Tuning a helical minibinder for a DUF4864 protein

The chemical problem at this site is to cover greasy and polar surface with one small protein. The target, a DUF4864 domain-containing protein from Paracoccaceae, presents hydrophobic side chains on its helices next to strands carrying acids, amides and arginines. A binder has to bury the first kind without leaving the second short of partners.

Target sequence: MKHLSAALVGLTLWAAPLAAQEATIEDVITGQLQAFRDRDVDAAWQYASPTIKRIFRTPETFGGMVRNGYPMVWDNADARFLDQQATGGRTRQEVQIKGPDGLFYILDYQMIMTPDGWQIDAVQVIPAPDMMS

Starting 90-residue binder: SSEEADRRERVRLLVFVFLRGFRPSEISEISKRAGIAAVEEIEGSDDPRSIEELLEELLREAEEEFRRLGYSDEEIEDLKRRLRRVVLGQ

Here is the predicted structure of the unmutated complex.
């Protein structure tokens, strides 16, 4: 019995030319993190999904939520992109970020593709890196 | 007070719905606090929605994702019923 691995075929399906027309997941997350460092909540808001925009309704309410609930995102440093996994039309991107307390956090970003490109739909802070290293 | 403790428990469950796309067992304590901050920020804004209206909007937004996570229609309706019971003080 022979089972052909789909991984080889999937790896040869380079869609790199389309990347020039759309920011990557890493570009989007990097852009939003930079916007928070710049205190540009309006810019950070543009990376949020339609669902996030319906929930918070304004960039100011969204920015306040991030400041109070995600201080490691609000005052982020040293972002490092880790695992990425696509499941059921969504993509999860893990990102290690240094917070203002000097500690590292692993964030699990839920990314969706919209007509305006990749956008951030949800973020969870997951357990400390000690469990991974 | 008891009323504030009950409000905080309702907010914690709204957080669970807000963090759709993650299983309850996967939600860290830090993420739960972030969800509480989200609800509190909305409550402190000019947003006219009541907690009940916010819950219903969040449940509507979450239903498709629950199906993607493998919940049946019956499981989703039961989950929504339980969340309404706790959040709305049933």
């Amino acid at each position: 019995m022979k089972h052909l691995s789909a991984a080889l075929v999937g790896l040869t399906l380079w869609a790199a030319p389309l990347a020039a027309q759309e920011a990557t997941i890493e570009d989007v997350i990097t852009g939003q993190l930079q916007a928070f460092r710049d205190r540009d909540v309006d810019a950070a808001w543009q990376y949020a999904s339609p669902t996030i925009k319906r929930i918070f309704r304004t960039p100011e309410t969204f920015g306040g939520m991030v400041r109070n609930g995600y201080p490691m995102v609000w005052d982020n440093a040293d972002a490092r992109f880790l695992d990425q996994q696509a499941t059921g039309g969504r993509t999860r991107q893990e990102v290690q970020i240094k917070g203002p307390d000097g500690l590292f956090y692993i964030l699990d970003y839920q990314m969706i593709m919209t007509p305006d490109g990749w956008q951030i739909d949800a973020v969870q802070v997951i357990p400390a890196p000690d469990m991974m290293s | 007070s008891s009323e504030e403790a009950d409000r905080r428990e309702r907010v914690r469950l709204l957080v669970f719905v807000f963090l759709r796309g993650f299983r309850p067992s996967e939600i860290s304590e830090i993420s739960k606090r972030a969800g509480i901050a989200a609800v509190e920020e909305i409550e402190g804004s000019d947003d006219p929605r009541s907690i009940e209206e916010l819950l219903e909007e969040l449940l509507r937004e979450a239903e498709e994702e629950f199906r993607r996570l493998g919940y049946s229609d019956e499981e989703i309706e039961d989950l929504k019923r339980r969340l309404r019971r706790v959040v709305l003080g049933q």

Nothing here has been tested at the bench, so all structures and effects on binding are model predictions.

At the start, the binder's helix 2 lies across the target's helical patch, with A38 and I42 against target F56 and E41 hydrogen bonded to target N68. The loop before that helix runs along target Q124 and V125, while helix 3 reaches target T51, R54, I55 and R90. Each step is compared with the baseline, meaning the best design up to that point.

Step 1. E to L at position 26 and S to T at position 31 are together strongly disfavored by the calculation. In the baseline, loop residue E26 makes a backbone hydrogen bond with target Q124, while S31 on helix 2 touches Q124 and hydrogen bonds to the target's V125 backbone. The model cannot place the variant reliably. Threonine keeps the hydroxyl, but its extra methyl may crowd the strand, and leucine may alter the loop's shape. Either could be responsible, and the starting design stays.

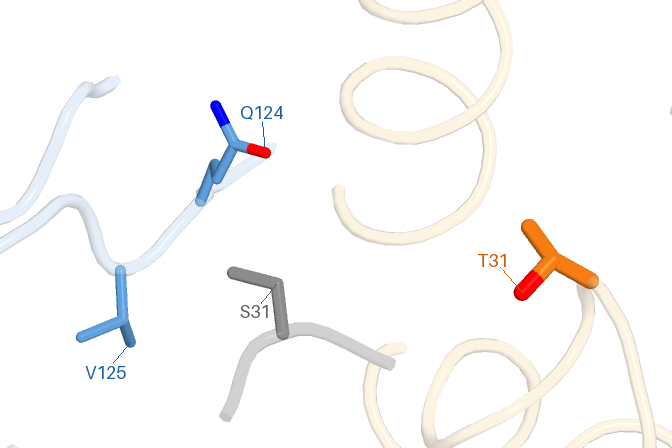
S to T at position 31 near target Q124 and V125, with the variant laid onto the earlier pose; in the close-ups, old side chains are gray, new ones orange and target residues blue. Only one of the repeated predictions is pictured each time, with dashes for its possible hydrogen bonds; the text counts only contacts that most of the models share.

Step 2. K to L at position 32 ranks better. Neither side chain at this helix 2 position keeps contact with the target, yet the binder settles differently. On helix 1, D6 gains a salt bridge with target R57, and R10 now rests against target I55 and hydrogen bonds to its backbone. Binder R49 gives up its bond to that backbone, I42 leaves I55, and F18 leaves target F56. My inference is that leucine alters packing within the binder and so changes how helix 1 is presented. L32 joins the baseline.

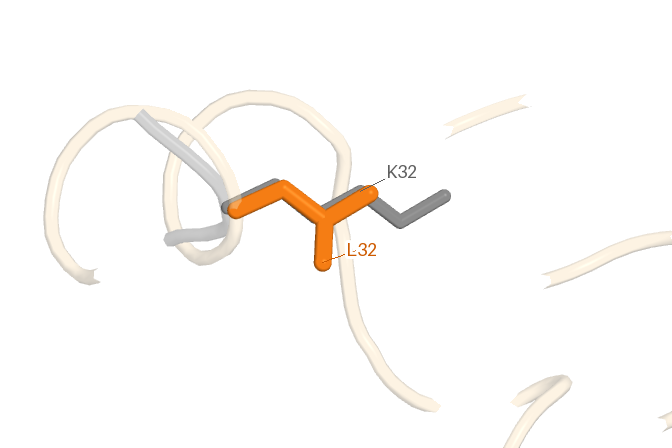
K to L at position 32, with no target residue close enough to draw.

Step 3. I to Q at position 30 is expected to reduce affinity. This helix 2 isoleucine sits against target V125. Glutamine keeps that contact and also reaches target M72, but it brings a polar amide into hydrophobic surroundings with no hydrogen bond to show for it. That probably outweighs the added reach, and I30 stays.

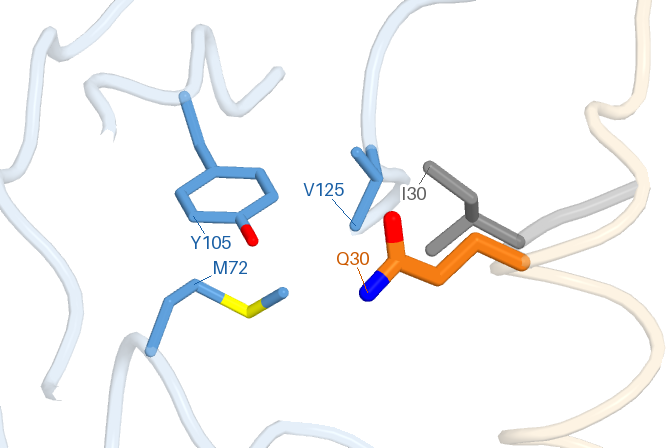
I to Q at position 30, with target M72, Y105 and V125.

Step 4. E to D at position 41 gives a large predicted loss. The helix 2 glutamate lies along target T61, G64 and M65 and hydrogen bonds to N68, whereas the aspartate variant has no dependable binding mode. Since the charge is the same, geometry is the likely cause. With one methylene fewer, aspartate may be unable to span the surface and reach N68, and it is also a poorer helix former. The change is dropped.

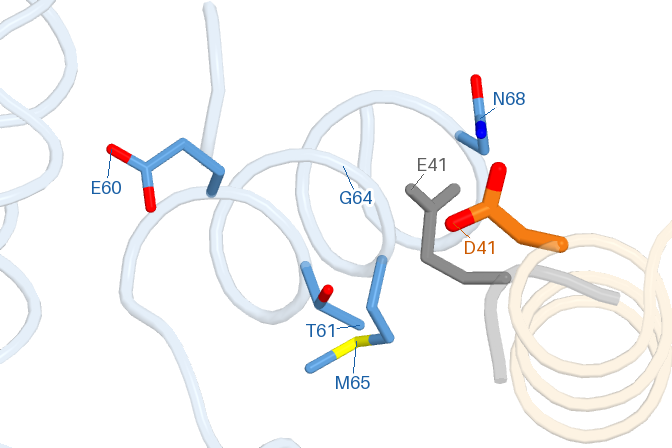
E to D at position 41, with target E60, T61, G64, M65 and N68.

Step 5. S to M at position 28 with I to V at position 30 ranks far worse. Loop residue S28 makes a backbone hydrogen bond with target Q124, bonds to the V125 backbone and touches P127, and I30 covers V125. No convincing complex emerges for the variant. Methionine removes a small hydroxyl from the strand's edge and valine trims a hydrophobic contact, so both are plausible culprits. Neither is kept.

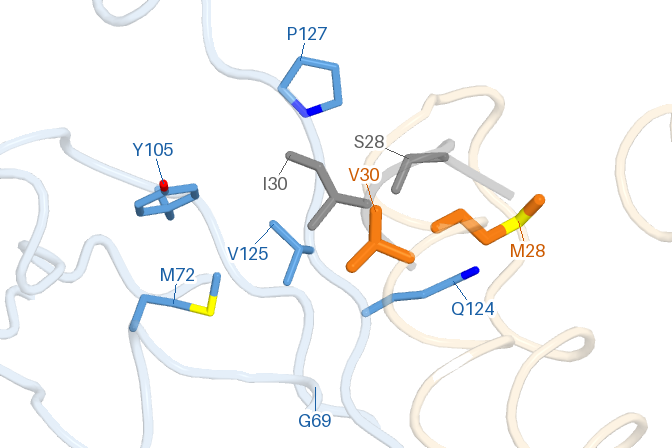
S to M at position 28 and I to V at position 30, with target G69, M72, Y105, Q124, V125 and P127.

Step 6. L to F at position 14 and E to D at position 26 leave the ranking about level. On helix 1, phenylalanine keeps leucine's contact with target I55 and extends to F56, while aspartate loses the glutamate's faint touch on target Q124. Elsewhere, binder F18, A38 and I42 pick up target Q124, M65 and I55, respectively. However, V17 leaves target T51, and S28 loses its backbone bond with Q124. There seems to be room for a ring at position 14, but the pair brings no net advantage and the baseline stands.

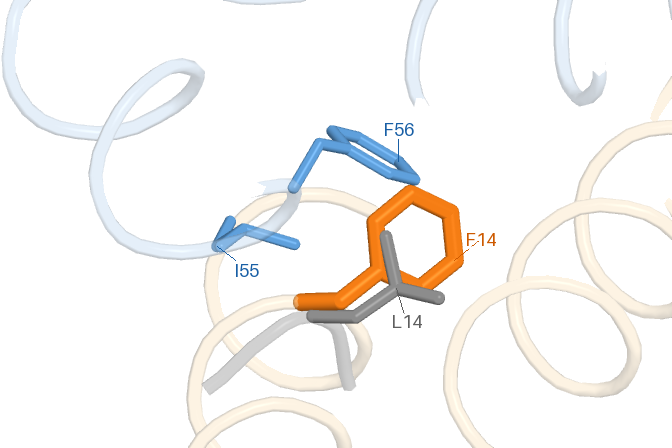
L to F at position 14, with target I55 and F56.

Step 7. L to M at position 14 is disfavored by the calculation. Both side chains meet target I55, so the contacts alone do not explain the result. Methionine is more flexible than either leucine or phenylalanine and may pay more to be held in place against this patch. Leucine remains.

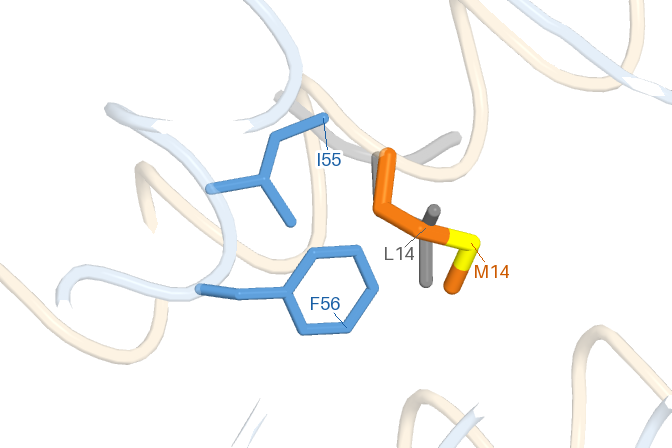
L to M at position 14, with target I55 and F56.

Step 8. A to E at position 5 makes essentially no predicted difference. This position, early in helix 1, has no lasting contact with the target in either version. Both residues suit a helix, and the new charge appears to be tolerated. The baseline keeps alanine.

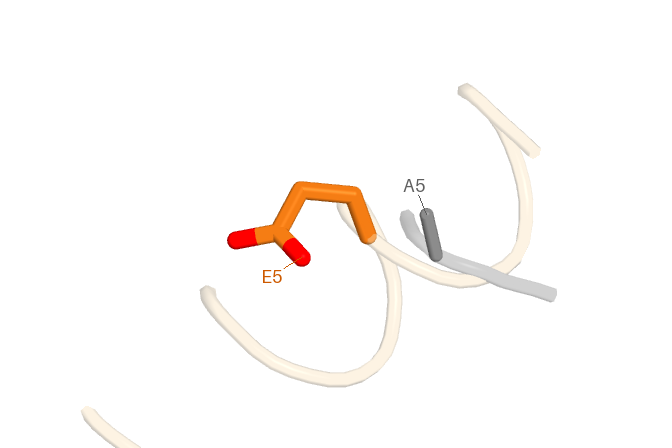
A to E at position 5, with no target residue close enough to draw.

Step 9. F to R at position 22 is expected to enhance affinity. The loop phenylalanine lies against target Q110 and Q124, a polar surface to which its ring offers little hydrogen bonding. Arginine still rests on Q124, but also hydrogen bonds to it and forms a salt bridge with target D108. These partners apparently outweigh the nearby positive charge of target R92. Binder F18 gains a backbone bond with Q124 as S28 loses its own, R20 comes against target R90, and V17 leaves target T51. R22 is carried forward alongside L32.

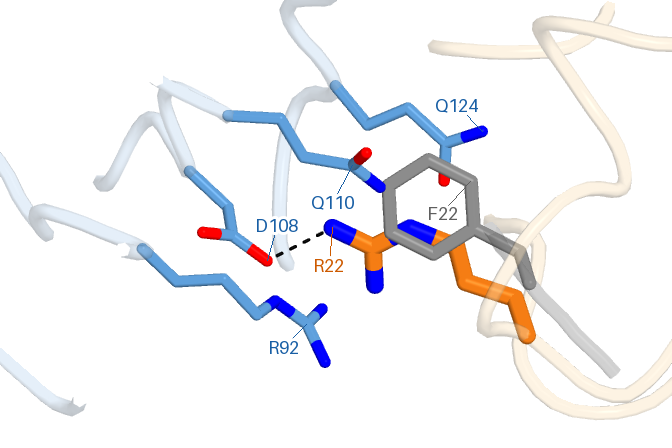
F to R at position 22, with target R92, D108, Q110 and Q124.

Step 10. R to E at position 8 ranks worse. Neither residue at this helix 1 position engages the target, and the only new contact, binder I42 with target I55, does not account for a loss. The charge reversal may upset the binder's own electrostatics, since acidic residues already lie close by in the helix. R8 is retained.

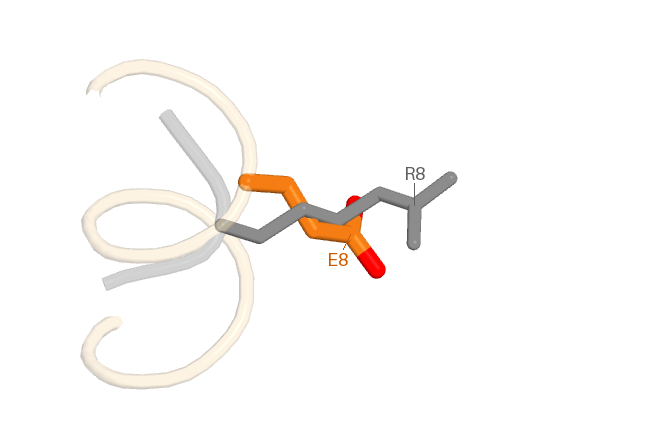
R to E at position 8, with no target residue close enough to draw.

Step 11. I to Q at position 30, now with L to R at position 69, comes out about even in the calculation. I30 touches target Y105 and V125 in this baseline, and glutamine keeps only V125. Position 69, on helix 3, stays clear of the target either way. Glutamine alone was a predicted loss in step 3, so R69 may compensate, but the baseline has also changed since then. Neither change is adopted.

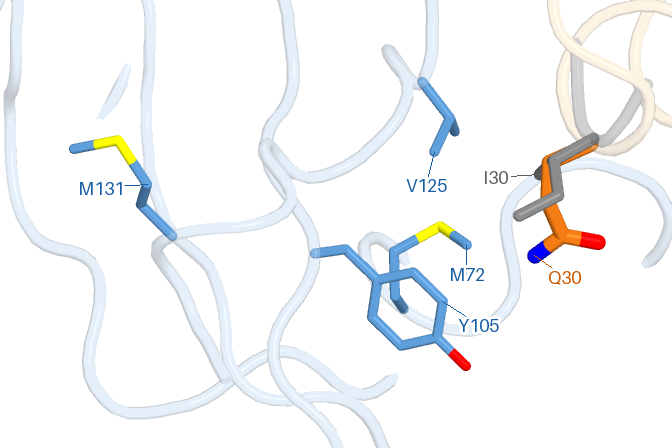
I to Q at position 30, with target M72, Y105, V125 and M131.

Step 12. L to N at position 13 plus E to D at position 41 is expected to reduce affinity sharply. L13 on helix 1 nestles against target T51, R54 and I55, E41 holds its place by target N68, and the variant cannot be positioned with any certainty. Asparagine is a poor stand-in for a hydrophobic helix residue. Still, D41 alone had a similar effect in step 4, so this says little about position 13. Both are discarded.

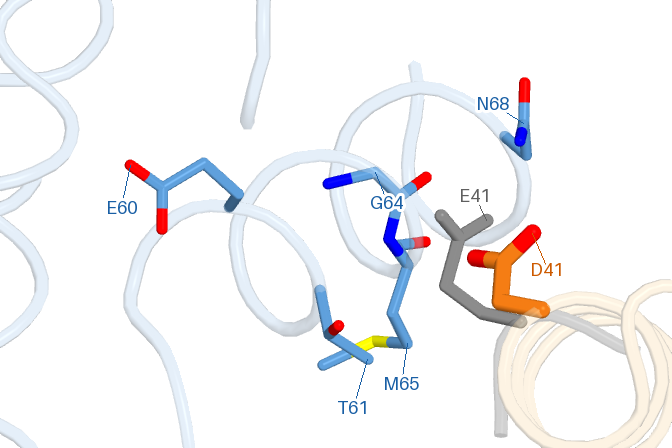
E to D at position 41, with the variant laid onto the earlier pose beside target E60, T61, G64, M65 and N68.

Step 13. R to F at position 10 and S to F at position 28 produce a large predicted loss. R10 lies along target I55 and R57 and, despite the like charge of R57, hydrogen bonds to the I55 backbone. S28 bonds to the target's V125 backbone beside P127. The model finds no trustworthy arrangement for the variant. Phenylalanine side chains can make neither bond, and a ring may be too bulky at position 28, though the two effects cannot be separated. The baseline is unchanged.

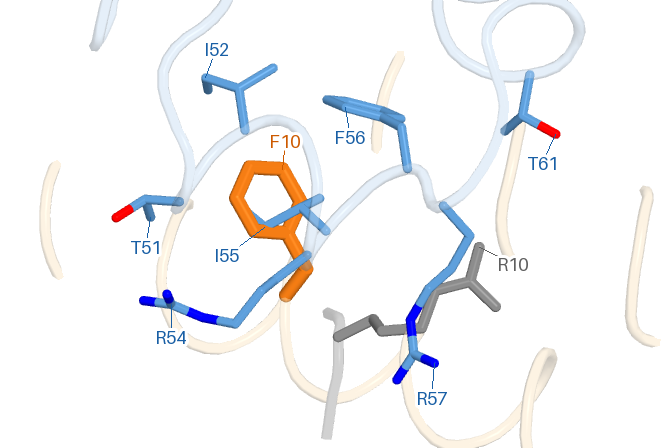
R to F at position 10, with the variant laid onto the earlier pose beside target T51, I52, R54, I55, F56, R57 and T61.

Step 14. A to S at position 38 with E to Q at position 41 is disfavored. Both lie on helix 2. Alanine touches target F56 and M65, while serine keeps only F56. Glutamine stays against target G64 and M65 but loses T61 and the hydrogen bond to N68. The complex survives with glutamine, unlike with aspartate, which fits a need for length at position 41. The predicted loss could come from the missing bond, from a hydroxyl in a hydrophobic spot, or both. Neither change is kept.

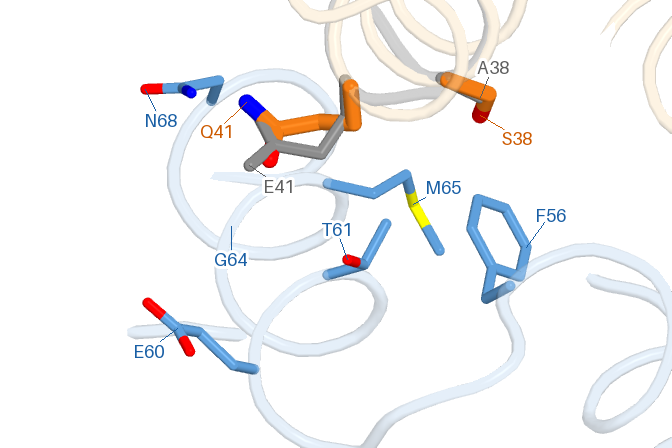
A to S at position 38 and E to Q at position 41, with target F56, E60, T61, G64, M65 and N68.

Step 15. I to E at position 51 ranks much worse. This helix 3 position has no persistent target contact before or after, and binder I42 even gains target I55, so the interface offers no explanation. The isoleucine may help hold the binder's helices together, a job a charged side chain would do badly. I51 stays.

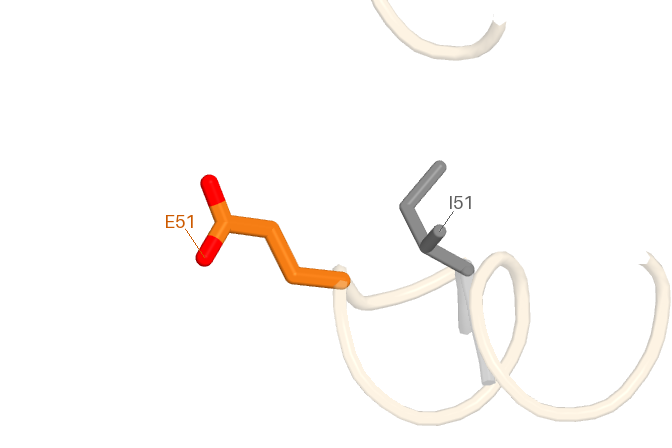
I to E at position 51, with no target residue close enough to draw.

Step 16. The calculation strongly disfavors R to Y at position 10 combined with R to F at position 20. Loop residue R20 forms a salt bridge with target D121, makes a backbone hydrogen bond with Q110 and leans on the like-charged R90, while R10 bonds to the target's I55 backbone. With the aromatic pair, the binder's placement becomes unreliable. Losing either arginine's polar contacts could explain this. As in step 13, the ring at position 10 comes with a second change and cannot take the blame alone. Both arginines remain.

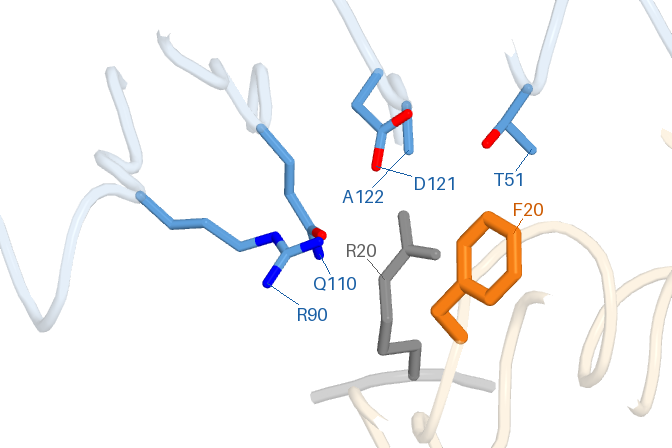
R to F at position 20, with target T51, R90, Q110, D121 and A122.

Step 17. A to E at position 5 together with V to I at position 15 yields a predicted gain. Neither helix 1 position holds a contact with the target, before or after. E5 alone was neutral on an earlier baseline in step 8, which hints that isoleucine improves the binder's internal packing, but I15 is never tried alone. Both changes are kept.

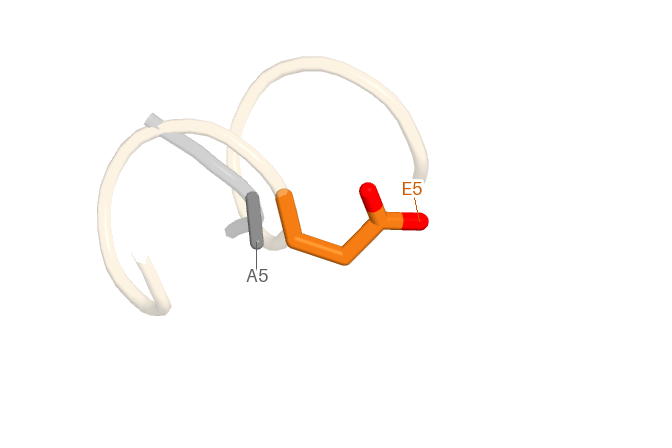
A to E at position 5, with no target residue close enough to draw.

The design from step 17 is the best overall, carrying E5, I15, R22 and L32. It ranks far better than the start, and its interface is predicted with confidence.

Final binder: SSEEEDRRERVRLLIFVFLRGRRPSEISEISLRAGIAAVEEIEGSDDPRSIEELLEELLREAEEEFRRLGYSDEEIEDLKRRLRRVVLGQ

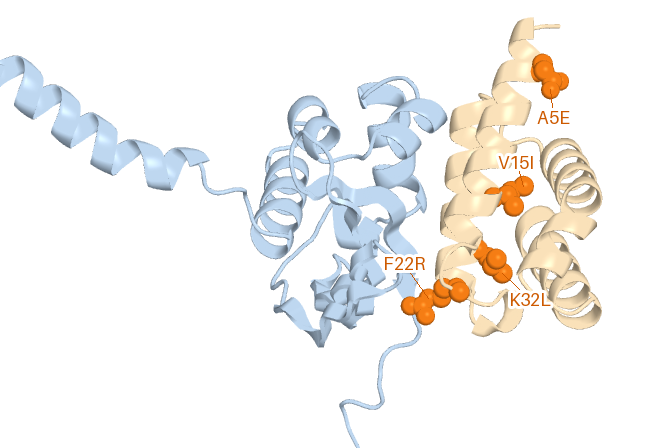
The whole final complex, with the target pale blue, the binder pale orange and side chains that differ from the start as orange spheres.

What the predictions favor for this target is hydrophobic cover on its helices and matched polar partners along its strands. Binder L13, L14, A38 and I42 cover the patch around target I55 and F56, with D6 pairing with target R57 and R10 bonding to the I55 backbone. Position 41 appears to need glutamate's reach and its bond to target N68, while isoleucine suits position 30, against target Y105 and V125.

On the strands, the model prefers arginine to phenylalanine at position 22, facing target D108 and Q124. It also supports keeping R20 for target D121 and the small serines at 28 and 31 for the V125 backbone, although these are only ever changed as part of a pair.

The predictions argue against aspartate at 41, methionine at 14, glutamine alone at 30 and, less directly, rings at 10 and 20 or extra bulk at 28 and 31. Positions away from the target deserve care too: acids at 8 and 51 are predicted losses, while three of the four retained changes make no lasting contact with it.